# Changing a minibinder against an archaeal Longin domain protein

The target was a FUZ/MON1/HPS1 first Longin domain-containing protein from Archaea.

Target sequence: MAKLIQDIWIMADSGIVLFHRVFSQQIDAQLFGGLMTALSVFAEQLSKGGLTNFELSDKRFSVIKRNDLLFIANSSKNQKPKKVAQELDVITERFFELYNDDFMAHFNGNIKQFEAFEREIENSLEETKRKFQKAFW

Starting binder sequence: SDALIELMVDIFDSILEQAGPNKLSAKVRRKLRKVLRKKLKKAAGKSGDKLDPKDIKKALSDAIDIAIKLMSQ

Computed backbone of the complex, before any changes:
Amino acid sequence: MAKLIQDIWIMADSGIVLFHRVFSQQIDAQLFGGLMTALSVFAEQLSKGGLTNFELSDKRFSVIKRNDLLFIANSSKNQKPKKVAQELDVITERFFELYNDDFMAHFNGNIKQFEAFEREIENSLEETKRKFQKAFW
Amino acid sequence: SDALIELMVDIFDSILEQAGPNKLSAKVRRKLRKVLRKKLKKAAGKSGDKLDPKDIKKALSDAIDIAIKLMSQ
Repeated sequence: MAKLIQDIWIMADSGIVLFHRVFSQQIDAQLFGGLMTALSVFAEQLSKGGLTNFELSDKRFSVIKRNDLLFIANSSKNQKPKKVAQELDVITERFFELYNDDFMAHFNGNIKQFEAFEREIENSLEETKRKFQKAFW
Repeated sequence: SDALIELMVDIFDSILEQAGPNKLSAKVRRKLRKVLRKKLKKAAGKSGDKLDPKDIKKALSDAIDIAIKLMSQ
């Protein structure tokens, strides 16, 4: 397991963020969800693969869209993009192992049900340090 | 705030740059950044410097509509 993910968001195609773990609280998670889902739809109109990655400041972002959910993670630019994408793919598969089609079909909108997911991906997350909390947001 | 708006504008531009074969010219990208910035500032002013997800979606939709029109010229 590689501890290389700094921030992660998991969101529905509506823009509702189901789960997030971020070092900074400067951007409201639901605002970020609205932004990213709209931009993901737009990117699909521009290219067949849609949005898969982008870079901002000193961070590399990886994006996976699967089963109508959007998974976004970032790491430092020192990490190889392929490693970040592979780790996000592992996280994505773990998410659907825990929250399968039956669970999602009966999901009642209470996103607190996803809070336990952080424990399941702890080994993929970088350790929290104060300087990471201020470097980007 | 202005810092949040600039972050959203930067994410928008980065996604345009990295979205694949639809490469917009630098001149068009500068215009789109300007448009999105203005619409987000207008939305923030209406809500007392607080951005609402619906306002974000509307500002993006409007900027995307402009982008499509500019690409067809």

All structures here were modeled, so every effect on binding is a prediction, not a measurement.

## Step 1: I15V + A19E

Both changes lay in the binder's first helix, and neither old residue had identifiable partners because the starting design could not be placed reliably. Predicted binding became much stronger, making this variant the incumbent, the best design so far. V15 settled against target L51 and F54, while E19 met target A43 and L51 and hydrogen-bonded to target S47. A compact hydrophobic side chain near a polar anchor may have fixed the helix in place.

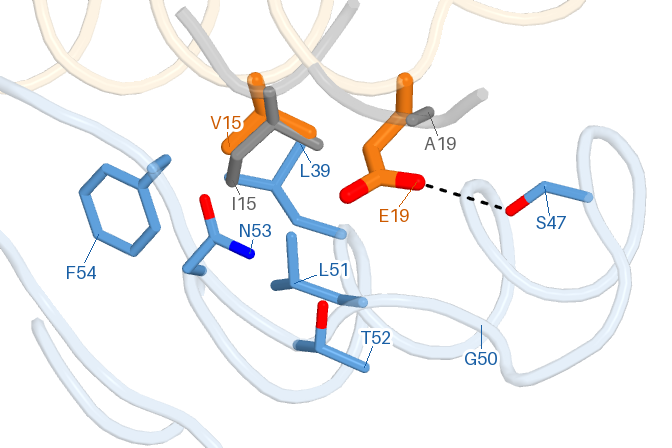
A19E and I15V near target S47, L51 and F54, with old side chains gray, new ones orange and target residues blue. In every panel, a dashed line is a polar contact in that particular model; some don't hold up in repeat predictions, and the text doesn't count them.

## Step 2: L7P + S14V + E19Y + P53A

In helix 1, L7 had touched target Q26 and I27, S14 had hydrogen-bonded to the target E55 backbone, and E19 had held target S47. P53, in helix 3, had rested on target Q30. Predicted binding was much weaker. The S14 and E19 bonds disappeared, although Y19 found the target T52 backbone, and A53 made only faint contact. Proline, which lacks a backbone NH, may also have distorted helix 1.

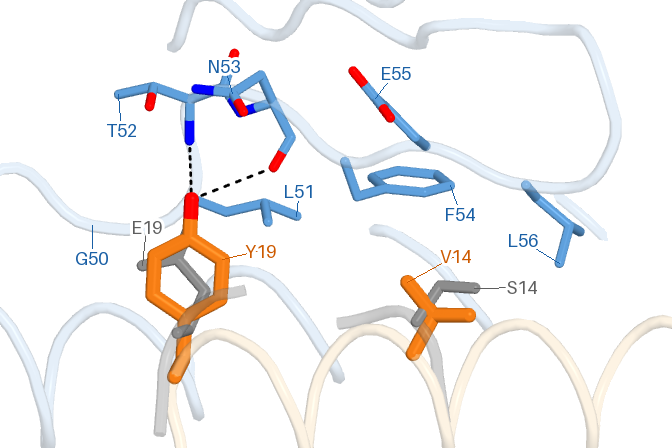
E19Y and S14V beside target G50 through L56.

## Step 3: K57A + L60I

On helix 3, K57 had touched target G34 and bonded to the target S14 backbone, while L60 had covered target L35 and A38. The pair gave weaker predicted binding. I60 added target L39, but A57 could not make the side-chain hydrogen bond and merely brushed the surface. That lost reach, or isoleucine's branching close to the backbone, could have been responsible.

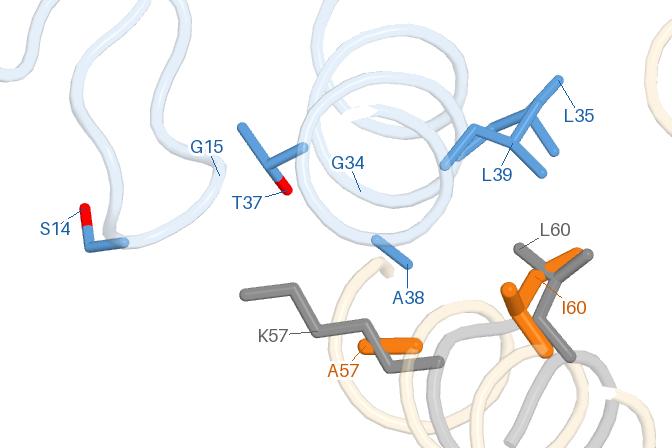
L60I and K57A with target S14, G34, L35, A38 and L39.

## Step 4: I11M + I64V + I68Q

I11, in helix 1, had sat among target L35, F54 and L56. In helix 3, I64 had touched target F42, and I68 had grazed target F42 and Q45. Predicted binding came out weaker. M11 added target F32, V64 kept its partner and Q68 bonded to target Q45, yet binder L7 and M8 lost target I27. The longer methionine may have displaced the start of helix 1.

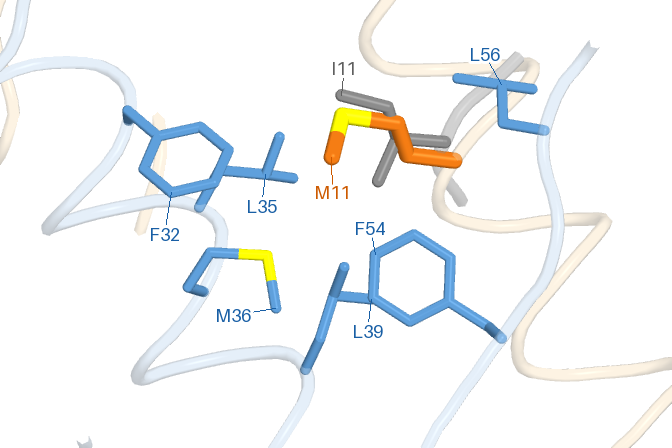
I11M among target F32, L35, F54 and L56.

## Step 5: D10V + E19D

D10, in helix 1, had only skimmed target L56, whereas E19 had touched target A43 and L51 and bonded to target S47. The result was much weaker predicted binding, with no dependable placement on the target. Aspartate keeps glutamate's charge but is a carbon shorter, so it may have fallen short of the serine. A cost from D10V could not be excluded.

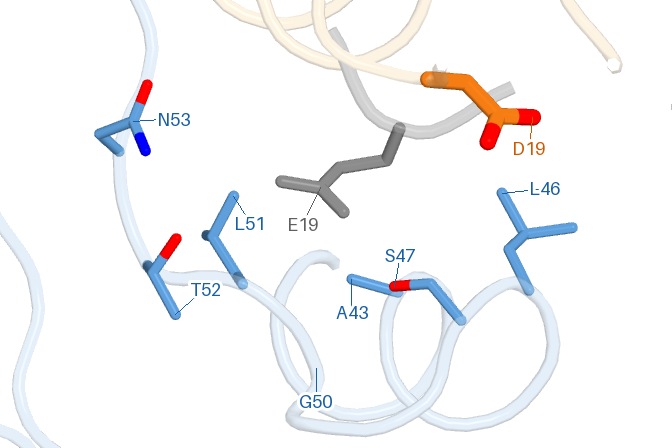
E19D laid onto the incumbent's pose, near target A43, S47 and L51.

## Step 6: L4Q + L7Y + I68K

L4 and L7 had both leaned on target I27, with L7 also meeting target Q26, and I68 had lain loosely by target F42 and Q45. Predicted binding was much stronger, and the variant became the incumbent. Q4 added a hydrogen bond to the target D28 backbone, Y7 extended to target L56, and K68 lay against target F42 while bonding to target Q45. These side chains combine a nonpolar body with a polar tip, which plausibly suited the partly exposed ends of the site.

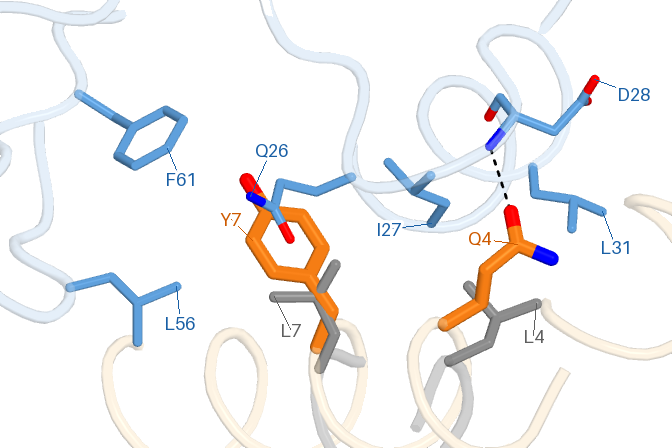
L7Y and L4Q with target Q26, I27, D28 and L56.

## Step 7: S14D + L60N

Binder S14 had bonded to the target E55 backbone, and L60 had covered target L35 and A38. With both replaced, predicted binding was far weaker. D14 lost the bond and put a negative charge near the target's glutamate. N60 retained only target L35, bringing a polar amide to a hydrophobic patch. Either mismatch could have been costly.

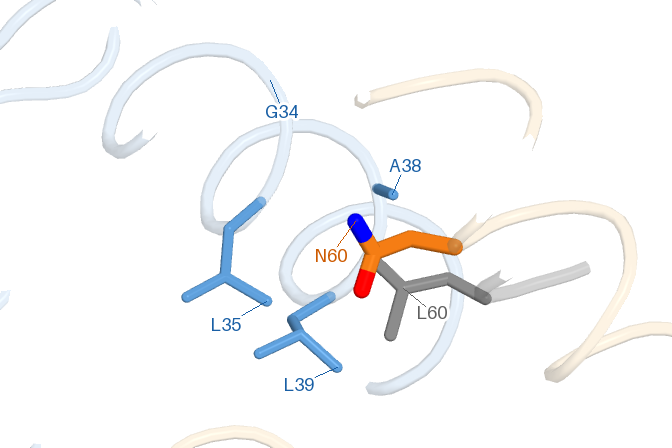
L60N beside target G34, L35, A38 and L39.

## Step 8: Q4N + I56Y

Q4 had touched target I27 and bonded to the target D28 backbone, while I56, in helix 3, had contacted target L31 and L35. Predicted binding was essentially unchanged, so the incumbent stayed. N4 preserved the bond and added target L31, and Y56 gave up target L35. Small gains and losses elsewhere may have canceled out.

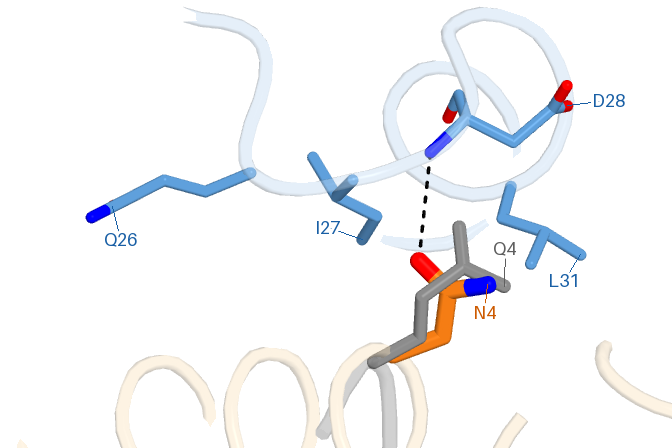
Q4N near target I27, D28 and L31.

## Step 9: Q4R + L60M

These changes replaced Q4, the partner of target I27 and D28, and L60, which lay over target L35 and A38. They made no real difference to predicted binding and were not kept. R4 lost the backbone bond, suggesting it was dispensable. M60, flexible and still hydrophobic, kept leucine's partners and reached target L39.

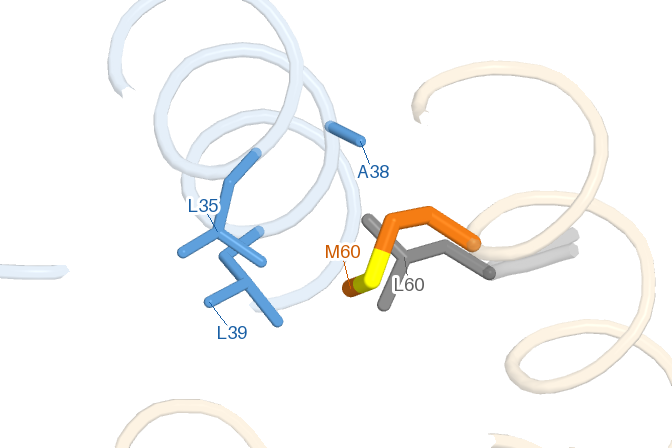
L60M with target L35, A38 and L39.

## Step 10: Q4E + K57Q + L60A

Q4 and K57 had bonded to the backbone at target D28 and S14, respectively, and L60 had met target L35 and A38. Predicted binding held level, leaving the incumbent in place. E4 kept its bond, Q57 touched target G34 without one, and A60 made only light contact. New contacts from binder I11, F12 and I64 may have compensated, so bulk at position 60 appeared optional.

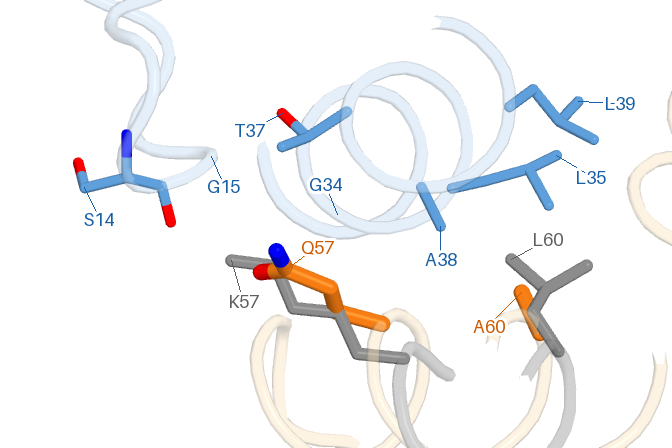
K57Q and L60A near target S14, G34, L35 and A38.

## Step 11: V15M + Q18F

In helix 1, V15 had nestled among target L39, L51 and F54, and Q18 had bonded to the target N53 backbone. This time predicted binding was weaker. M15 traded target F54 for A43, F18 found little to touch, and binder E19 lost its bond to target S47. The added bulk probably disturbed the fit at this end of the helix.

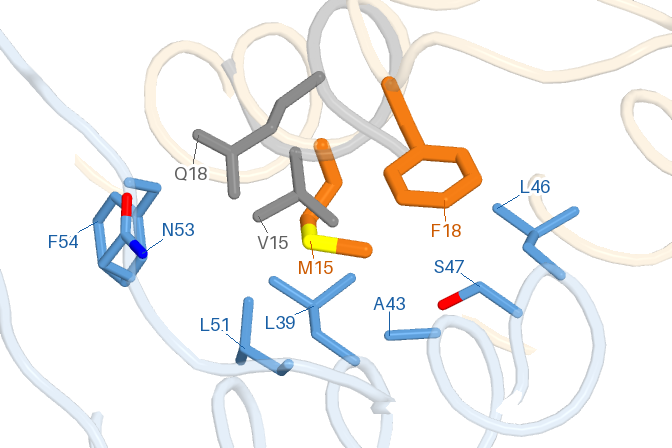
V15M and Q18F with target L39, A43, S47, L51, N53 and F54.

## Step 12: V28Q + K57Q + S61A + I64A

V28, in helix 2, and S61, in helix 3, had lacked stable target partners. K57 had engaged target S14 and G34, and I64 had touched target F42. Predicted binding grew stronger, and all four changes entered the incumbent. Q57 kept lysine's contacts, added target A38 and hydrogen-bonded to target T37, while Q28 and A61 remained unengaged. A64 still met target F42, now joined by binder A67, so the smaller side chain may have let helix 3 settle closer. K57Q had brought no net gain in step 10's combination and could not be credited alone.

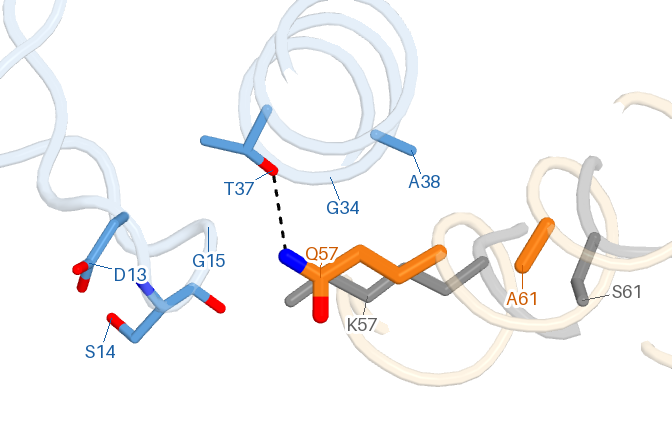
K57Q and S61A near target S14, G34, T37 and A38.

## Step 13: Q4K + S14L + M71I

Q4 and binder S14 had bonded to the backbone at target D28 and E55, and M71, late in helix 3, had touched target L46. Predicted binding stayed about the same, and the incumbent was retained. Both bonds vanished and I71 only grazed target L46, while binder Y7, I11 and F12 picked up hydrophobic contacts. The serine's bond was apparently not essential, so its loss alone was unlikely to explain steps 2 and 7.

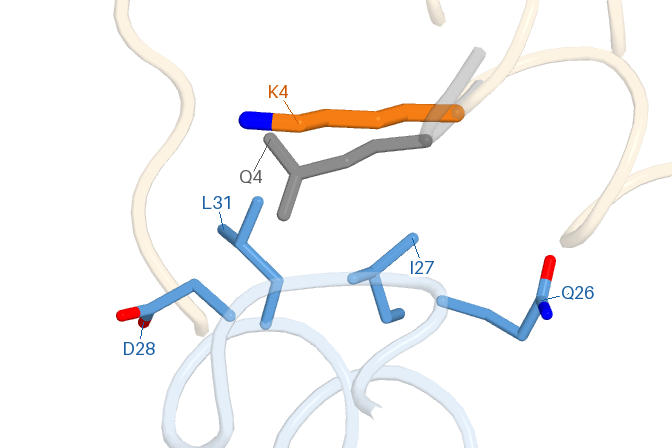
Q4K beside target Q26, I27, D28 and L31.

## Step 14: I11S + Q18M + L60K

I11 had contacted target L35, F54 and L56, Q18 had bonded to target N53, and L60 had spanned target L35, A38 and L39. Much weaker predicted binding followed, and the binder could no longer be positioned reliably. A small polar serine and a charged lysine, both facing the hydrophobic patch around target L35, were the likeliest causes.

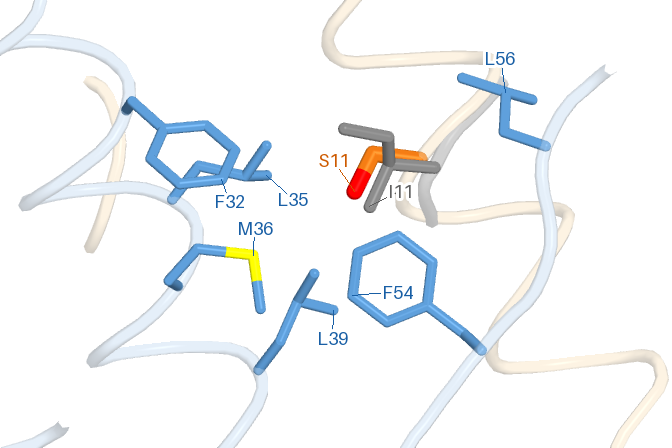
I11S superimposed on the incumbent's pose, among target L35, F54 and L56.

## Step 15: A3H + Q18E

A3, near the start of helix 1, had made no lasting contact, while Q18 had bonded to target N53. Predicted binding was stronger, and this variant took over as the incumbent. H3 lay against target Q26 and hydrogen-bonded to it, whereas E18 kept only a slight contact with target N53. The contacts suggested that histidine's polar ring usefully extended the interface, but they did not explain any benefit from glutamate.

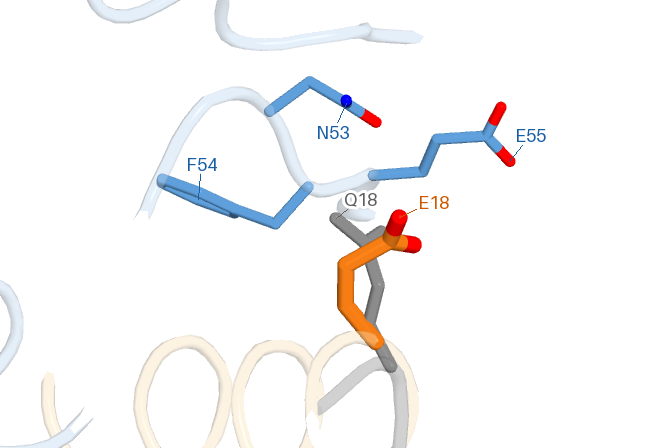
Q18E beside target N53, F54 and E55.

## Step 16: Y7Q + F12D + D52S

Y7 had bridged target Q26, I27 and L56. F12, in helix 1, had skimmed target L39 and F42, and D52, in a loop, had brushed target L31. Predicted binding was far weaker, with no trustworthy arrangement of the complex. Both aromatic rings were gone, and D12 probably placed a charge beside hydrophobic surfaces.

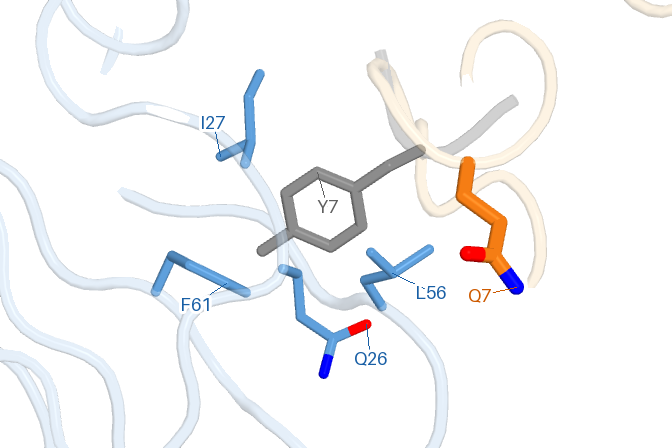
Y7Q overlaid on the incumbent's pose, with target Q26, I27 and L56.

## Step 17: I11H + V15A + P53M

I11 and V15 had shared target F54 and covered the surrounding leucines, while P53 had rested against target Q30 and L31. The trio left predicted binding much weaker and the binder's location uncertain. Histidine is more polar than isoleucine and alanine fills less space than valine, so the central hydrophobic fit may have failed. The role of P53M remained unresolved.

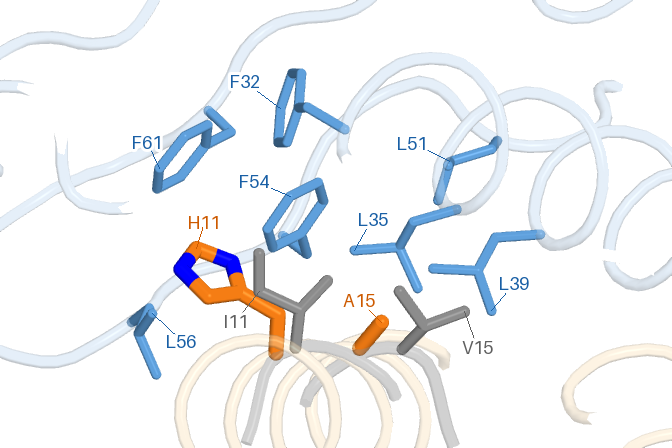
I11H and V15A mapped onto the incumbent's pose, near target L35, L39, L51, F54 and L56.

## Step 18: H3N + Y7W + P53T + L60W

H3 had bonded to target Q26, Y7 had reached target I27 and L56, P53 had met target Q30 and L31, and L60 had covered target L35, A38 and L39. Predicted binding was much weaker, and no convincing complex emerged. The tryptophans may have been too large for their spaces, though losing the histidine or proline could also have mattered.

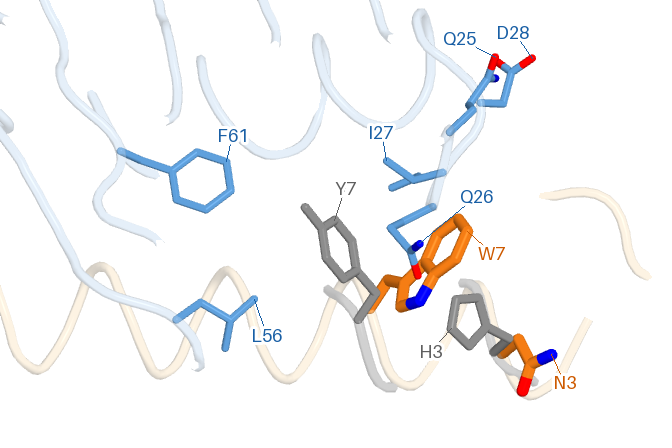
Y7W and H3N placed on the incumbent's pose, beside target Q26, I27 and L56.

## Step 19: L16G + Q57D + A64E

L16, in helix 1, and A64 had both touched target F42, and Q57 had bonded to target S14 and T37. The variant showed far weaker predicted binding and no well-defined position. Glycine removed a hydrophobic side chain and likely loosened the helix, while E64 would have brought a charge to the target's aromatic ring. D57 may have been too short for glutamine's bonds.

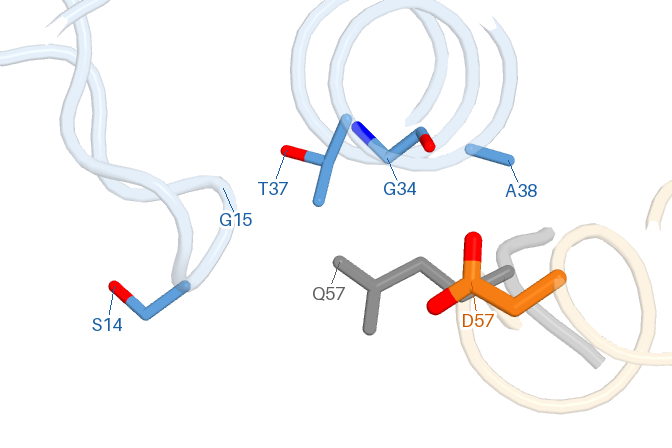
Q57D near target S14, G34, T37 and A38.

## The final design

The best design came from step 15 and carried the changes of steps 1, 6, 12 and 15. Its predicted binding was much stronger than the start's, with a confidently modeled interface.

Final binder sequence: SDHQIEYMVDIFDSVLEEEGPNKLSAKQRRKLRKVLRKKLKKAAGKSGDKLDPKDIQKALADAADIAKKLMSQ

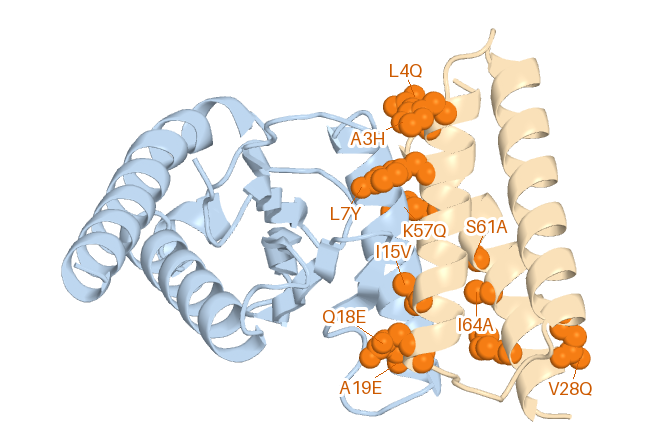
The final complex, with the target pale blue, the binder pale orange and side chains that differ from the start shown as orange spheres.

## What this target wants from a binder

The predictions favored two helices covering the hydrophobic surface around target L35, L39, F42, L51, F54 and L56. On binder helix 1, they favored compact, branched side chains at I11 and V15, with nonpolar support from M8 and L16. On helix 3, P53 and I56 covered target L31, position 60 accepted leucine, methionine or alanine, and A64 and A67 fitted against target F42.

At the edges, the models favored side chains with reach and a polar tip: binder H3 for target Q26, Y7 across target Q26, I27 and L56, E19 for target S47, Q57 for target S14 and T37, and K68 for target Q45. Binder position 4 tolerated varied polar or charged residues.

Since changes always came in groups, individual preferences remained inferences. The predictions argued against polar or charged residues at binder positions 11, 12, 60 and 64, aspartate at 14, 19 or 57, tryptophan at 7 or 60, and proline or glycine within helix 1.